# Designing a minibinder against an HK97 gp10 family phage protein

The surface covered by the binder lay across strands, loops and helices of an HK97 gp10 family phage protein from Actinorugispora endophytica. It mixed exposed hydrophobic side chains with polar groups, an aspartate and several arginines. The 86-residue minibinder met it with its third and fourth helices.

Target sequence: MQEIGISLASASPDEWKKVHFQCDALVDTANVKFGVVRPGDSRDRTRPSMDVSKKMRELRNGMYSQGKGTWLTDHHIATRPGKYSIDYGTEPDFTIPPVAGSRKLDLQYFPRDDEHIPDWLRRKLQEEKNE

Starting binder: MLEEAKKILEIPAPKSEEEAQKIINIASKILGKKYGISEYFNLAEEFTQLISNLYEEVEDEEDKELLKEILERAIYAIHYVLKKNQ

In silico complex, binder last:
């Protein structure tokens, strides 16, 4: 957590207004997006290093809690001056939709009790059964 | 990069571990890495990221659809080998 937050915050203070980092993941899928909003509202997109992806996989594995699964989206937002947030509960925004069965496979490795399956995930699992 | 990835579609959806391994070998070559079976989820994640980046870069809608098929075939091949080695 802090290593990723420190990496995002280590950019020059005068060169950015907001940075955002989002990792959408399942056990067999990952899609990382990193963007910087500069003064004047121009936006840059870059691809994080594979080191960041490895750290996100380790974090995802380490955040598993029995019956509660692990996160499917990790979204870090740093906004000047000094605001920082991390969000885990949003529906993933995969650039390419995961293959059928990927969500079921993820629940095999990171099980969730029924009460911890968000409605959007439940809907996706039902759609895959009907295909 | 796109033309190399398209070679995955020359192999049909695999019905054997040998066919699945051919697809996995193409994906590994594109990524420039060798993966042992214990690293196949790493392979899947890295290949997904690579294909997703290409998907955002290409403008032709037919190529975008091919990229979806390529990723699906590769992930299917990986799942095939993992299931056979449980």
């Amino acid at each position: 957590m802090q290593e990723i937050g420190i990496s995002l915050a280590s950019a020059s203070p005068d060169e950015w207004k907001k940075v955002h980092f989002q990792c959408d993941a399942l056990v067999d899928t990952a899609n990382v997006k990193f963007g910087v909003v500069r003064p004047g509202d121009s936006r840059d997109r870059t691809r994080p290093s594979m080191d960041v992806s490895k750290k996100m996989r380790e974090l995802r594995n380490g955040m598993y809690s029995q019956g509660k699964g692990t996160w499917l989206t990790d979204h870090h937002i740093a906004t000047r001056p000094g605001k920082y947030s991390i969000d885990y509960g949003t529906e993933p925004d995969f650039t390419i939709p995961p293959v059928a069965g990927s969500r079921k496979l993820d629940l095999q490795y990171f099980p969730r009790d029924d009460e911890h399956i968000p409605d959007w995930l439940r809907r996706k699992l039902q759609e895959e059964k009907n295909e | 990069m796109l033309e190399e990835a398209k070679k995955i579609l020359e192999i049909p959806a695999p019905k054997s571990e040998e066919e699945a391994q051919k697809i996995i070998n193409i994906a590994s070559k594109i990524l420039g890495k060798k993966y042992g079976i214990s690293e196949y989820f790493n392979l899947a994640e890295e290949f997904t990221q690579l294909i997703s980046n290409l998907y955002e870069e290409v403008e032709d809608e037919e190529d975008k659809e091919l990229l979806k098929e390529i990723l699906e075939r590769a992930i299917y091949a990986i799942h095939y080998v993992l299931k056979k080695n449980q």

All structures and binding effects here are model predictions, and experiments might show something different. Each trial altered the parent sequence, meaning the best design up to that point, and was compared with it.

## Trial 1: E72A

In the E72A variant, the predicted interaction with the target was preserved. Glu72, on binder helix 4, had packed against Val99 in a target loop, whereas alanine only grazed it. That contact apparently contributed little. The parent sequence stayed unchanged.

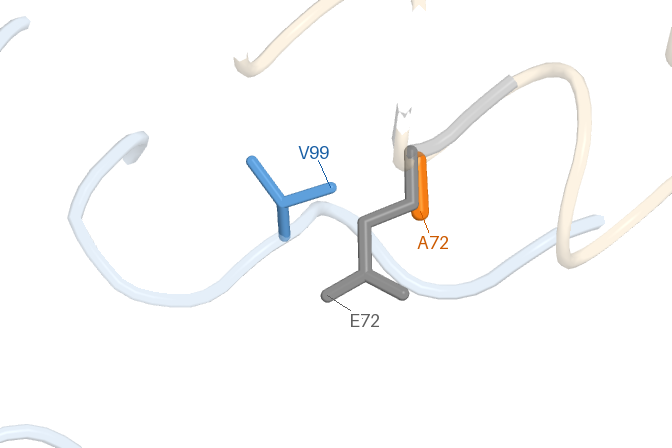
E72A beside target Val99, with the old side chain gray, the new one orange and target residues blue. Throughout, dashed lines are the polar contacts of just the one model drawn; the text goes by what most predictions agree on, which may be fewer bonds.

## Trial 2: Y55N

With Y55N in place, predicted binding fell sharply. Tyr55, on binder helix 3, had rested against the target's Thr95 and Ile96, and the variant could not be placed with confidence. A small polar amide probably could not replace the ring's broad cover of this loop. Tyrosine was retained.

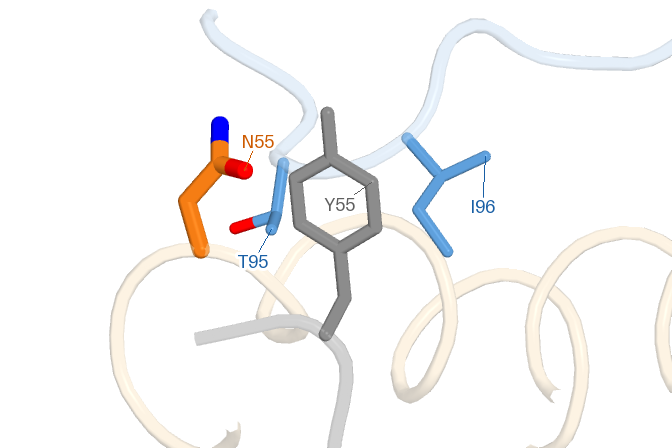
Y55N laid onto the parent's pose, near target Thr95 and Ile96.

## Trial 3: A44F

Provided A44F was present, the binder's hold was expected to loosen greatly. Ala44, on helix 3, had sat against the target's Asp28. No reliable pose emerged with phenylalanine, perhaps because a rigid ring could not fit where a methyl group had been. The substitution was dropped.

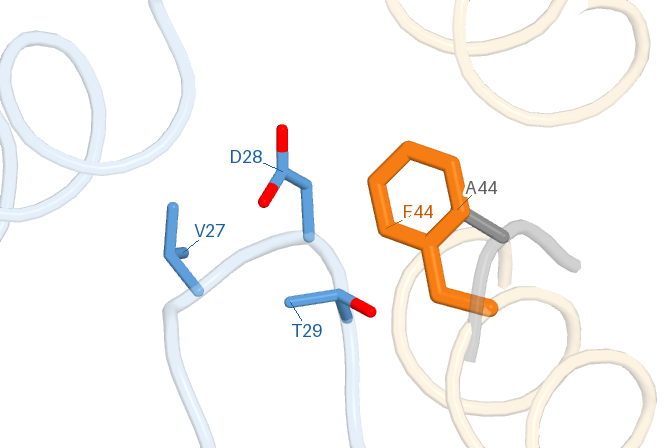
A44F with target Val27, Asp28 and Thr29.

## Trial 4: K68D

The binder bearing K68D was predicted to stick far worse than the parent sequence. Lys68, on helix 4, had only brushed the target's Ile96, and the variant's placement was uncertain. So slight a contact did not explain the loss, although aspartate forms helices poorly and might have repelled the binder's nearby Glu65 and Glu72. Lysine stayed.

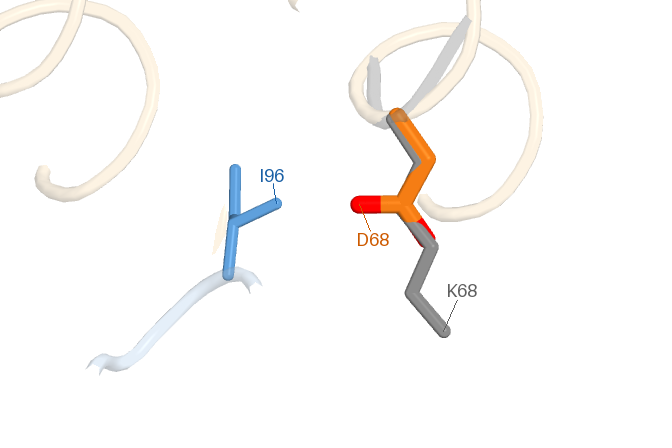
K68D superimposed on the parent's pose, beside target Ile96.

## Trial 5: E45L

In the E45L variant, the modelled interaction was about as strong as before. Glu45, on binder helix 3, had packed against the target's Asp28, Thr29, Ala30 and Arg57, forming a salt bridge with the arginine. Leucine kept the packing without the bridge. Elsewhere, binder Asn42 lost its hydrogen bond to Arg57, while binder Phe41 gained contact with it. A negative charge thus seemed dispensable at position 45, but leucine was not adopted.

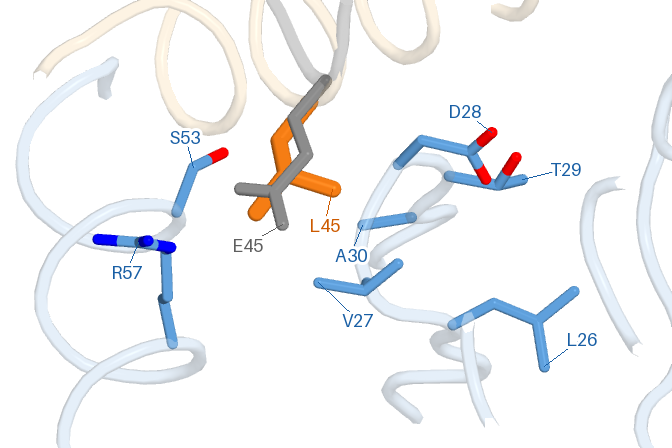
E45L among target residues including Asp28, Thr29, Ala30 and Arg57.

## Trial 6: L71F

With L71F in place, computed binding stayed level. Leu71, on binder helix 4, had touched the target's Ile96. Phenylalanine also reached Pro98 and Val99 in that loop, and binder Ile51 came against Ile96. The added hydrophobic contact brought no evident benefit, so leucine remained.

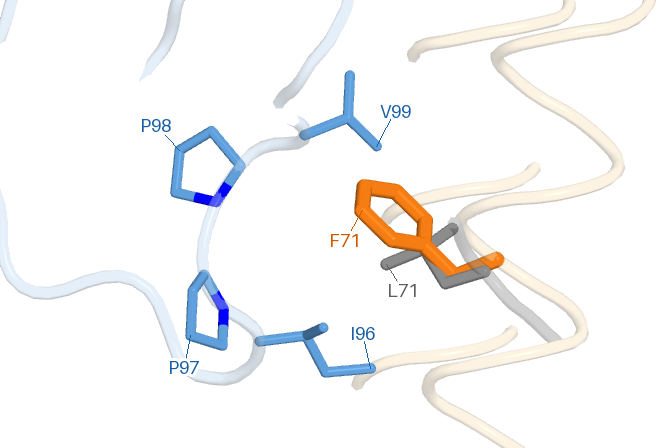
L71F along the target loop from Ile96 to Val99.

## Trial 7: A44R

Provided A44R was present, the predicted hold slackened drastically. Arginine might in principle have paired with the target's Asp28, which binder Ala44 touched, but no trustworthy pose was found. As with phenylalanine, lack of room was a plausible cause, and alanine was kept.

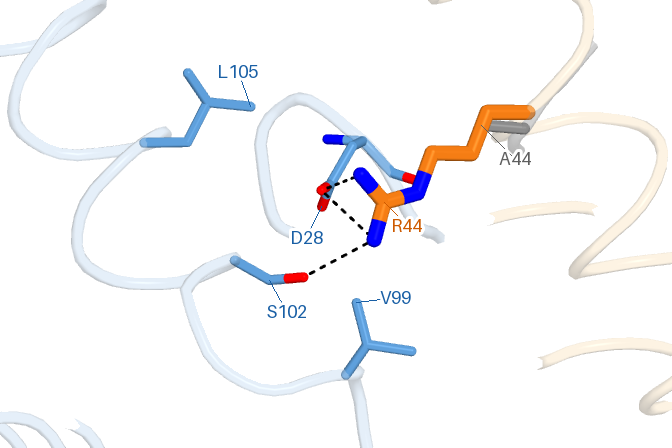
A44R with target Asp28, Val99, Ser102 and Leu105.

## Trial 8: T48S

The binder bearing T48S was predicted to stick better than the parent sequence. Thr48, on helix 3, had only skimmed the target's Asp28, Thr29 and Ala30. Serine packed against Thr29 and hydrogen-bonded to the backbone of Ala30. Removing threonine's methyl group probably let the hydroxyl approach the strand more closely. T48S entered the parent sequence.

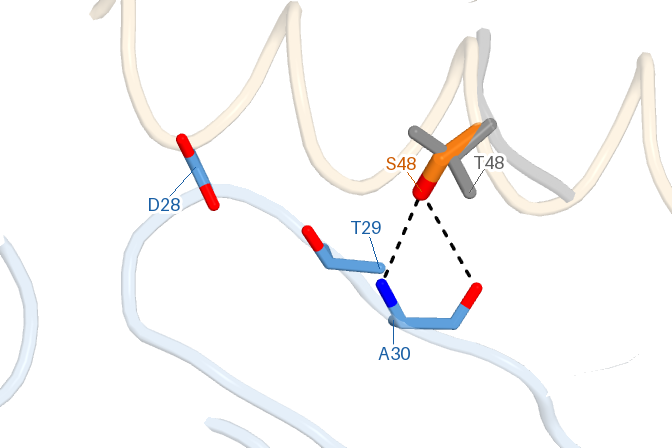
T48S facing target Asp28, Thr29 and Ala30.

## Trial 9: E46A/S52E

In the E46A/S52E variant, the predicted interaction was greatly weakened. Both positions lay on binder helix 3. Glu46 had packed on the target's Met50 and formed a salt bridge with Arg57, whereas alanine merely grazed Met50. Binder Asn42 also stopped packing against Arg57.

Ser52 had touched target Thr95, while glutamate contacted Asn31, Thr95 and Ile96, hydrogen-bonding to Thr95 and the Ile96 backbone. Either the lost bridge or the cost of enclosing a new charge could have outweighed these gains. Neither substitution was kept.

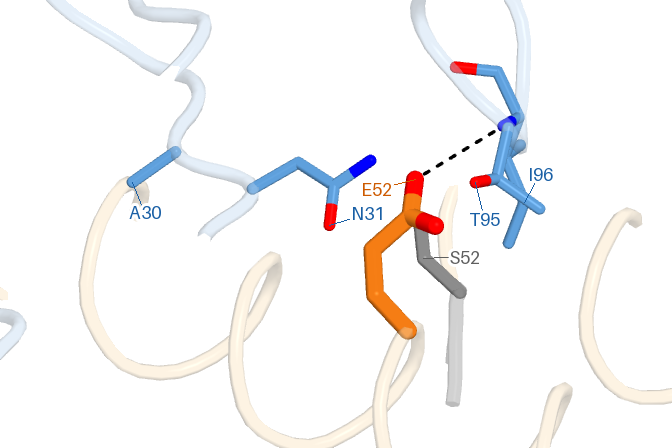
S52E with target Ala30, Asn31, Thr95 and Ile96.

## Trial 10: F41Y/Q49E

With F41Y/Q49E in place, predicted binding hardly moved. On binder helix 3, Phe41 had contacted the target's Val27, Asp28, Leu105 and Tyr109, and tyrosine kept all but Asp28. Glu49, like the glutamine before it, packed on target Asn31 and Val32 and bonded to the Val32 backbone. It added a main-chain hydrogen bond with Ala30, but binder Glu45 and Ser52 each lost some packing. Gains and losses may have cancelled, and the pair was set aside.

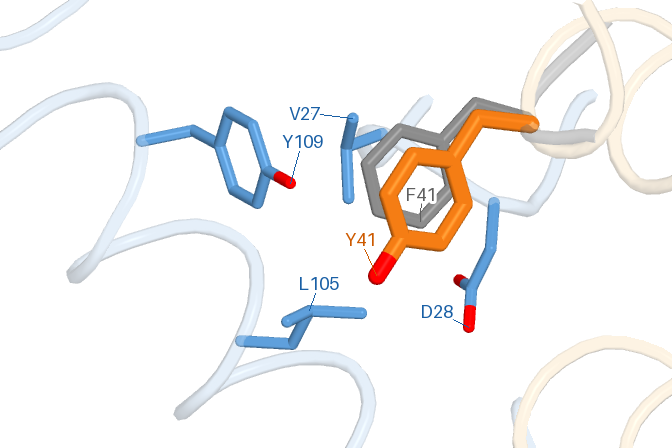
F41Y with target Val27, Asp28, Leu105 and Tyr109.

## Trial 11: A44M/E56R

Provided A44M/E56R was present, the hold was expected to loosen. Flexible Met44 still touched the target's Asp28, though binder Phe41 and His79 lost contact with target Leu105. Further along helix 3, Glu56 had formed a salt bridge with target Arg45. Arginine hydrogen-bonded to target Asn31 and Thr95 but put a positive charge beside Arg45. Repulsion there or crowding at position 44 could have been responsible. Both substitutions were discarded.

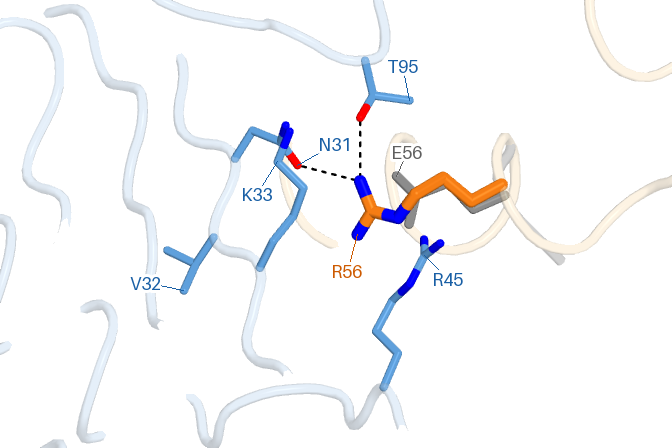
E56R near target Asn31, Arg45 and Thr95.

## Trial 12: S52V

The binder bearing S52V was predicted to stick less well than the parent sequence. Valine kept serine's contact with the target's Thr95 and added Ile96, but binder Ser48 lost its packing on target Thr29. A branched, nonpolar side chain may have disturbed the close fit of helix 3. Valine was not carried forward.

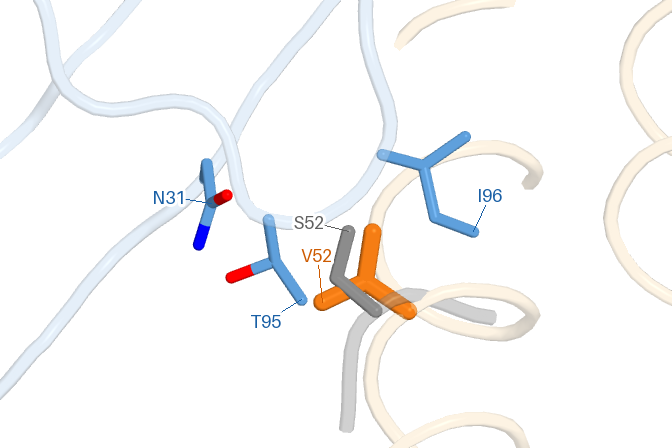
S52V with target Asn31, Thr95 and Ile96.

## Trial 13: A44N

In the A44N variant, the computed interaction was severely weakened. Binder Ala44's contact with target Asp28 gave way to an uncertain pose. Since aromatic, basic and now modest polar replacements had all fared badly, the position appeared to need a very small residue. Alanine again stayed.

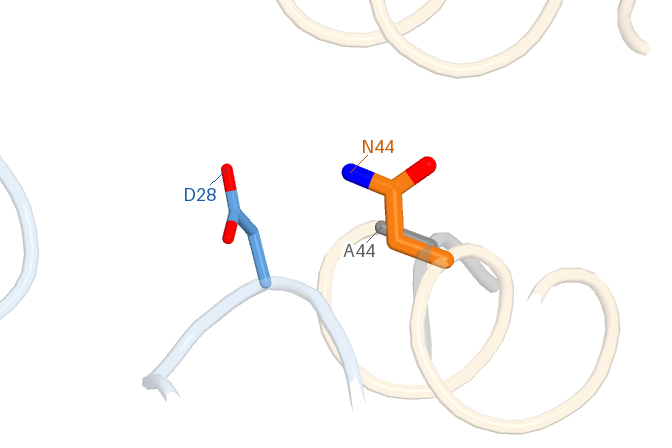
A44N next to target Asp28.

## Trial 14: S52N

With S52N in place, predicted binding stayed level. Asparagine traded serine's contact with the target's Thr95 for packing on Asn31 and Ile96. Meanwhile, binder Glu45 and Ser48 lost contact with target Thr29, and binder Glu56 lost its hydrogen bond to Thr95. A neutral polar residue seemed tolerable here, but the parent sequence did not change.

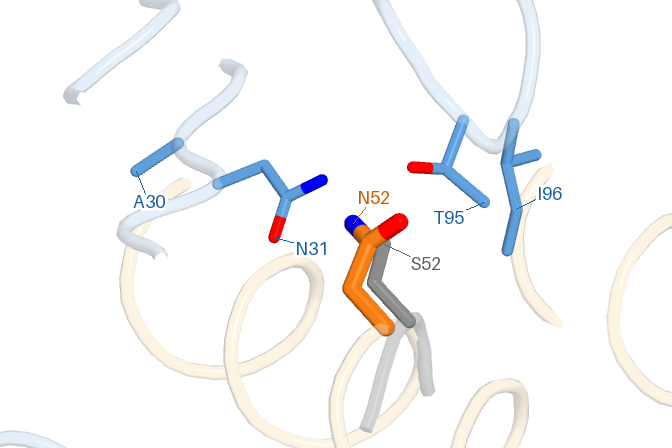
S52N with target Ala30, Asn31, Thr95 and Ile96.

## Trial 15: E56D

Provided E56D was present, the binder's grip was expected to hold. The shorter aspartate gave up glutamate's packing and hydrogen bond with the target's Thr95 but preserved the salt bridge with target Arg45. This suggested that charge mattered more than reach at binder position 56. Glutamate was retained.

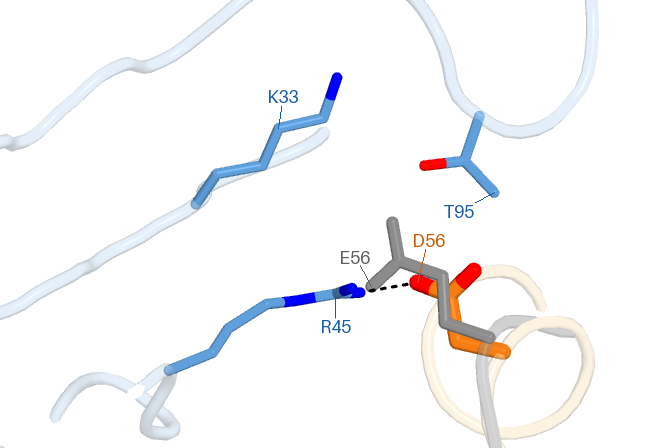
E56D with target Lys33, Arg45 and Thr95.

## Trial 16: E45F

The binder bearing E45F was predicted to stick more firmly than the parent sequence. Phenylalanine gave up glutamate's contact with the target's Asp28 and its salt bridge with Arg57. It still packed on Thr29, Ala30 and Arg57, and newly reached Ala25 and Ser53. Binder Gln49 also gained contact with target Met50.

Leucine had merely matched glutamate here, so hydrophobicity alone seemed insufficient. The larger ring probably filled the space between the target's strand and helix more completely. E45F was carried forward.

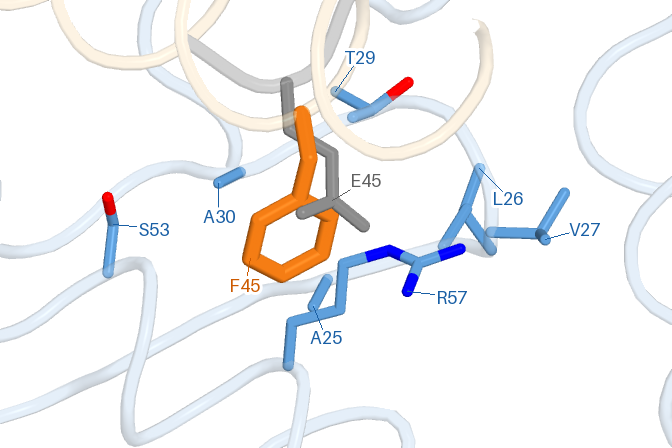
E45F among target residues including Ala25, Thr29, Ala30, Ser53 and Arg57.

## Trial 17: Y55L

In the Y55L variant, the predicted interaction was weakened. Leucine still touched the target's Thr95 and Ile96, but binder Gln49 exchanged its bonds to the backbone of target Asn31 and Val32 for one with target Ser53. Leucine's loss was milder than asparagine's, suggesting that hydrophobic contact helped at position 55 and the larger aromatic side chain helped more. Tyrosine stayed.

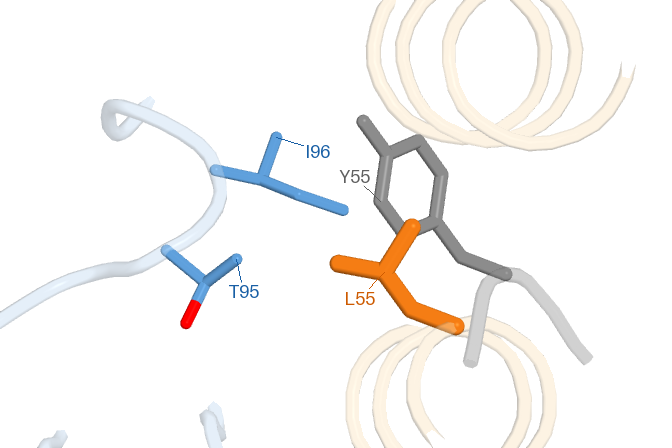
Y55L against target Thr95 and Ile96.

## Trial 18: S52N/H79R

With S52N/H79R in place, predicted binding rose. Binder Ser52 made only glancing contacts in this parent, whereas asparagine hydrogen-bonded to the backbone of the target's Ala30 and Ile96, linking strand and loop. Binder Gln49 shifted its hydrogen bonds to target Ser49 and Ser53.

On helix 4, His79 had hydrogen-bonded to target Asp28 and packed on Leu105. Arginine formed a salt bridge with Asp28, bonded to Ser102 and the Ala100 backbone, and packed on Gly101 and Leu105. S52N alone had made no clear difference, but that was before Phe45 arrived, so the gain could not be assigned to arginine alone. Both joined the parent sequence.

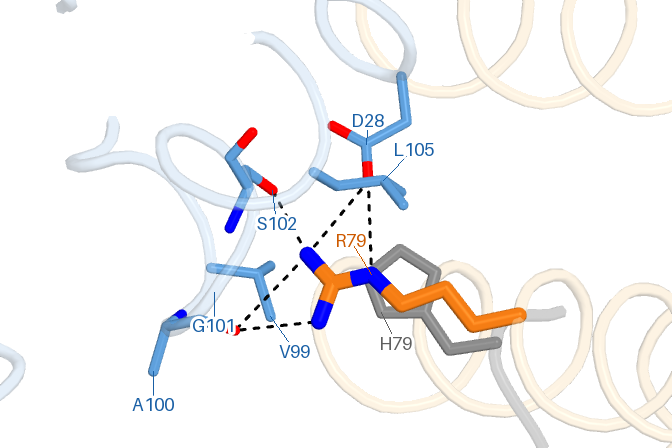
H79R with target Asp28, Ala100, Gly101, Ser102 and Leu105.

## Trial 19: F41L

Provided F41L was present, the hold was expected to tighten. Binder Phe41 had packed on the target's Val27, Asp28, Leu105 and Tyr109, while leucine touched only Tyr109. The contacts did not explain the improvement, though a smaller residue may have let its neighbours settle better. F41L was kept.

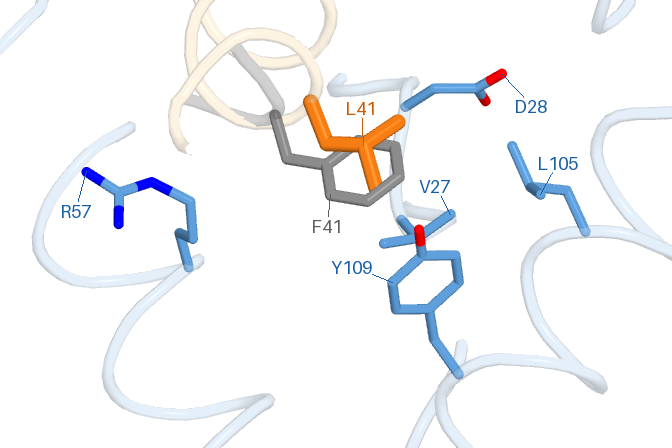
F41L with target Val27, Asp28, Arg57, Leu105 and Tyr109.

## What the predictions favored

The best design combined F41L/E45F/T48S/S52N/H79R. It was predicted to bind far better than the starting binder, and its interface was modelled with confidence.

Final binder: MLEEAKKILEIPAPKSEEEAQKIINIASKILGKKYGISEYLNLAFEFSQLINNLYEEVEDEEDKELLKEILERAIYAIRYVLKKNQ

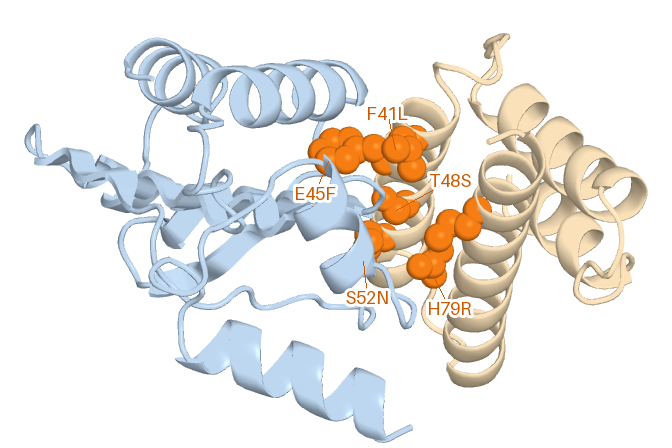
The final complex, with the target pale blue, the binder pale orange and side chains differing from the start as orange spheres.

Binder helix 3 carried most of the interface. The predictions favored a large aromatic residue at position 45, between the target's Ala25, Ala30, Met56 and Arg57, and tyrosine at 55, over target Thr95 and Ile96. They favored alanine at 44, serine at 48 to reach the target's Ala30 backbone, and leucine over phenylalanine at 41. Around these, binder Gln49 bonded to the target's backbone, and Glu46, Glu56 and Glu57 paired with target Arg57, Arg45 and Arg47, respectively.

Asparagine at binder position 52 and arginine at 79 were favored as a pair. In the final model, Arg79 lay against target Ala100, Gly101 and Leu105 without the Asp28 salt bridge, leaving that bridge's role uncertain. Helix 4 also covered target Ile96 and Val99, where neither a larger residue at 71 nor a smaller one at 72 made a clear difference.

The predictions argued against enlarging binder position 44, shrinking 55, or placing valine at 52 or aspartate at 68. Removing the acid at 46, adding one at 52 and reversing the charge at 56 were also suspect, though each was tried only alongside another substitution. Overall, they favored close fit and hydrogen bonds to the target's backbone over simply adding contact.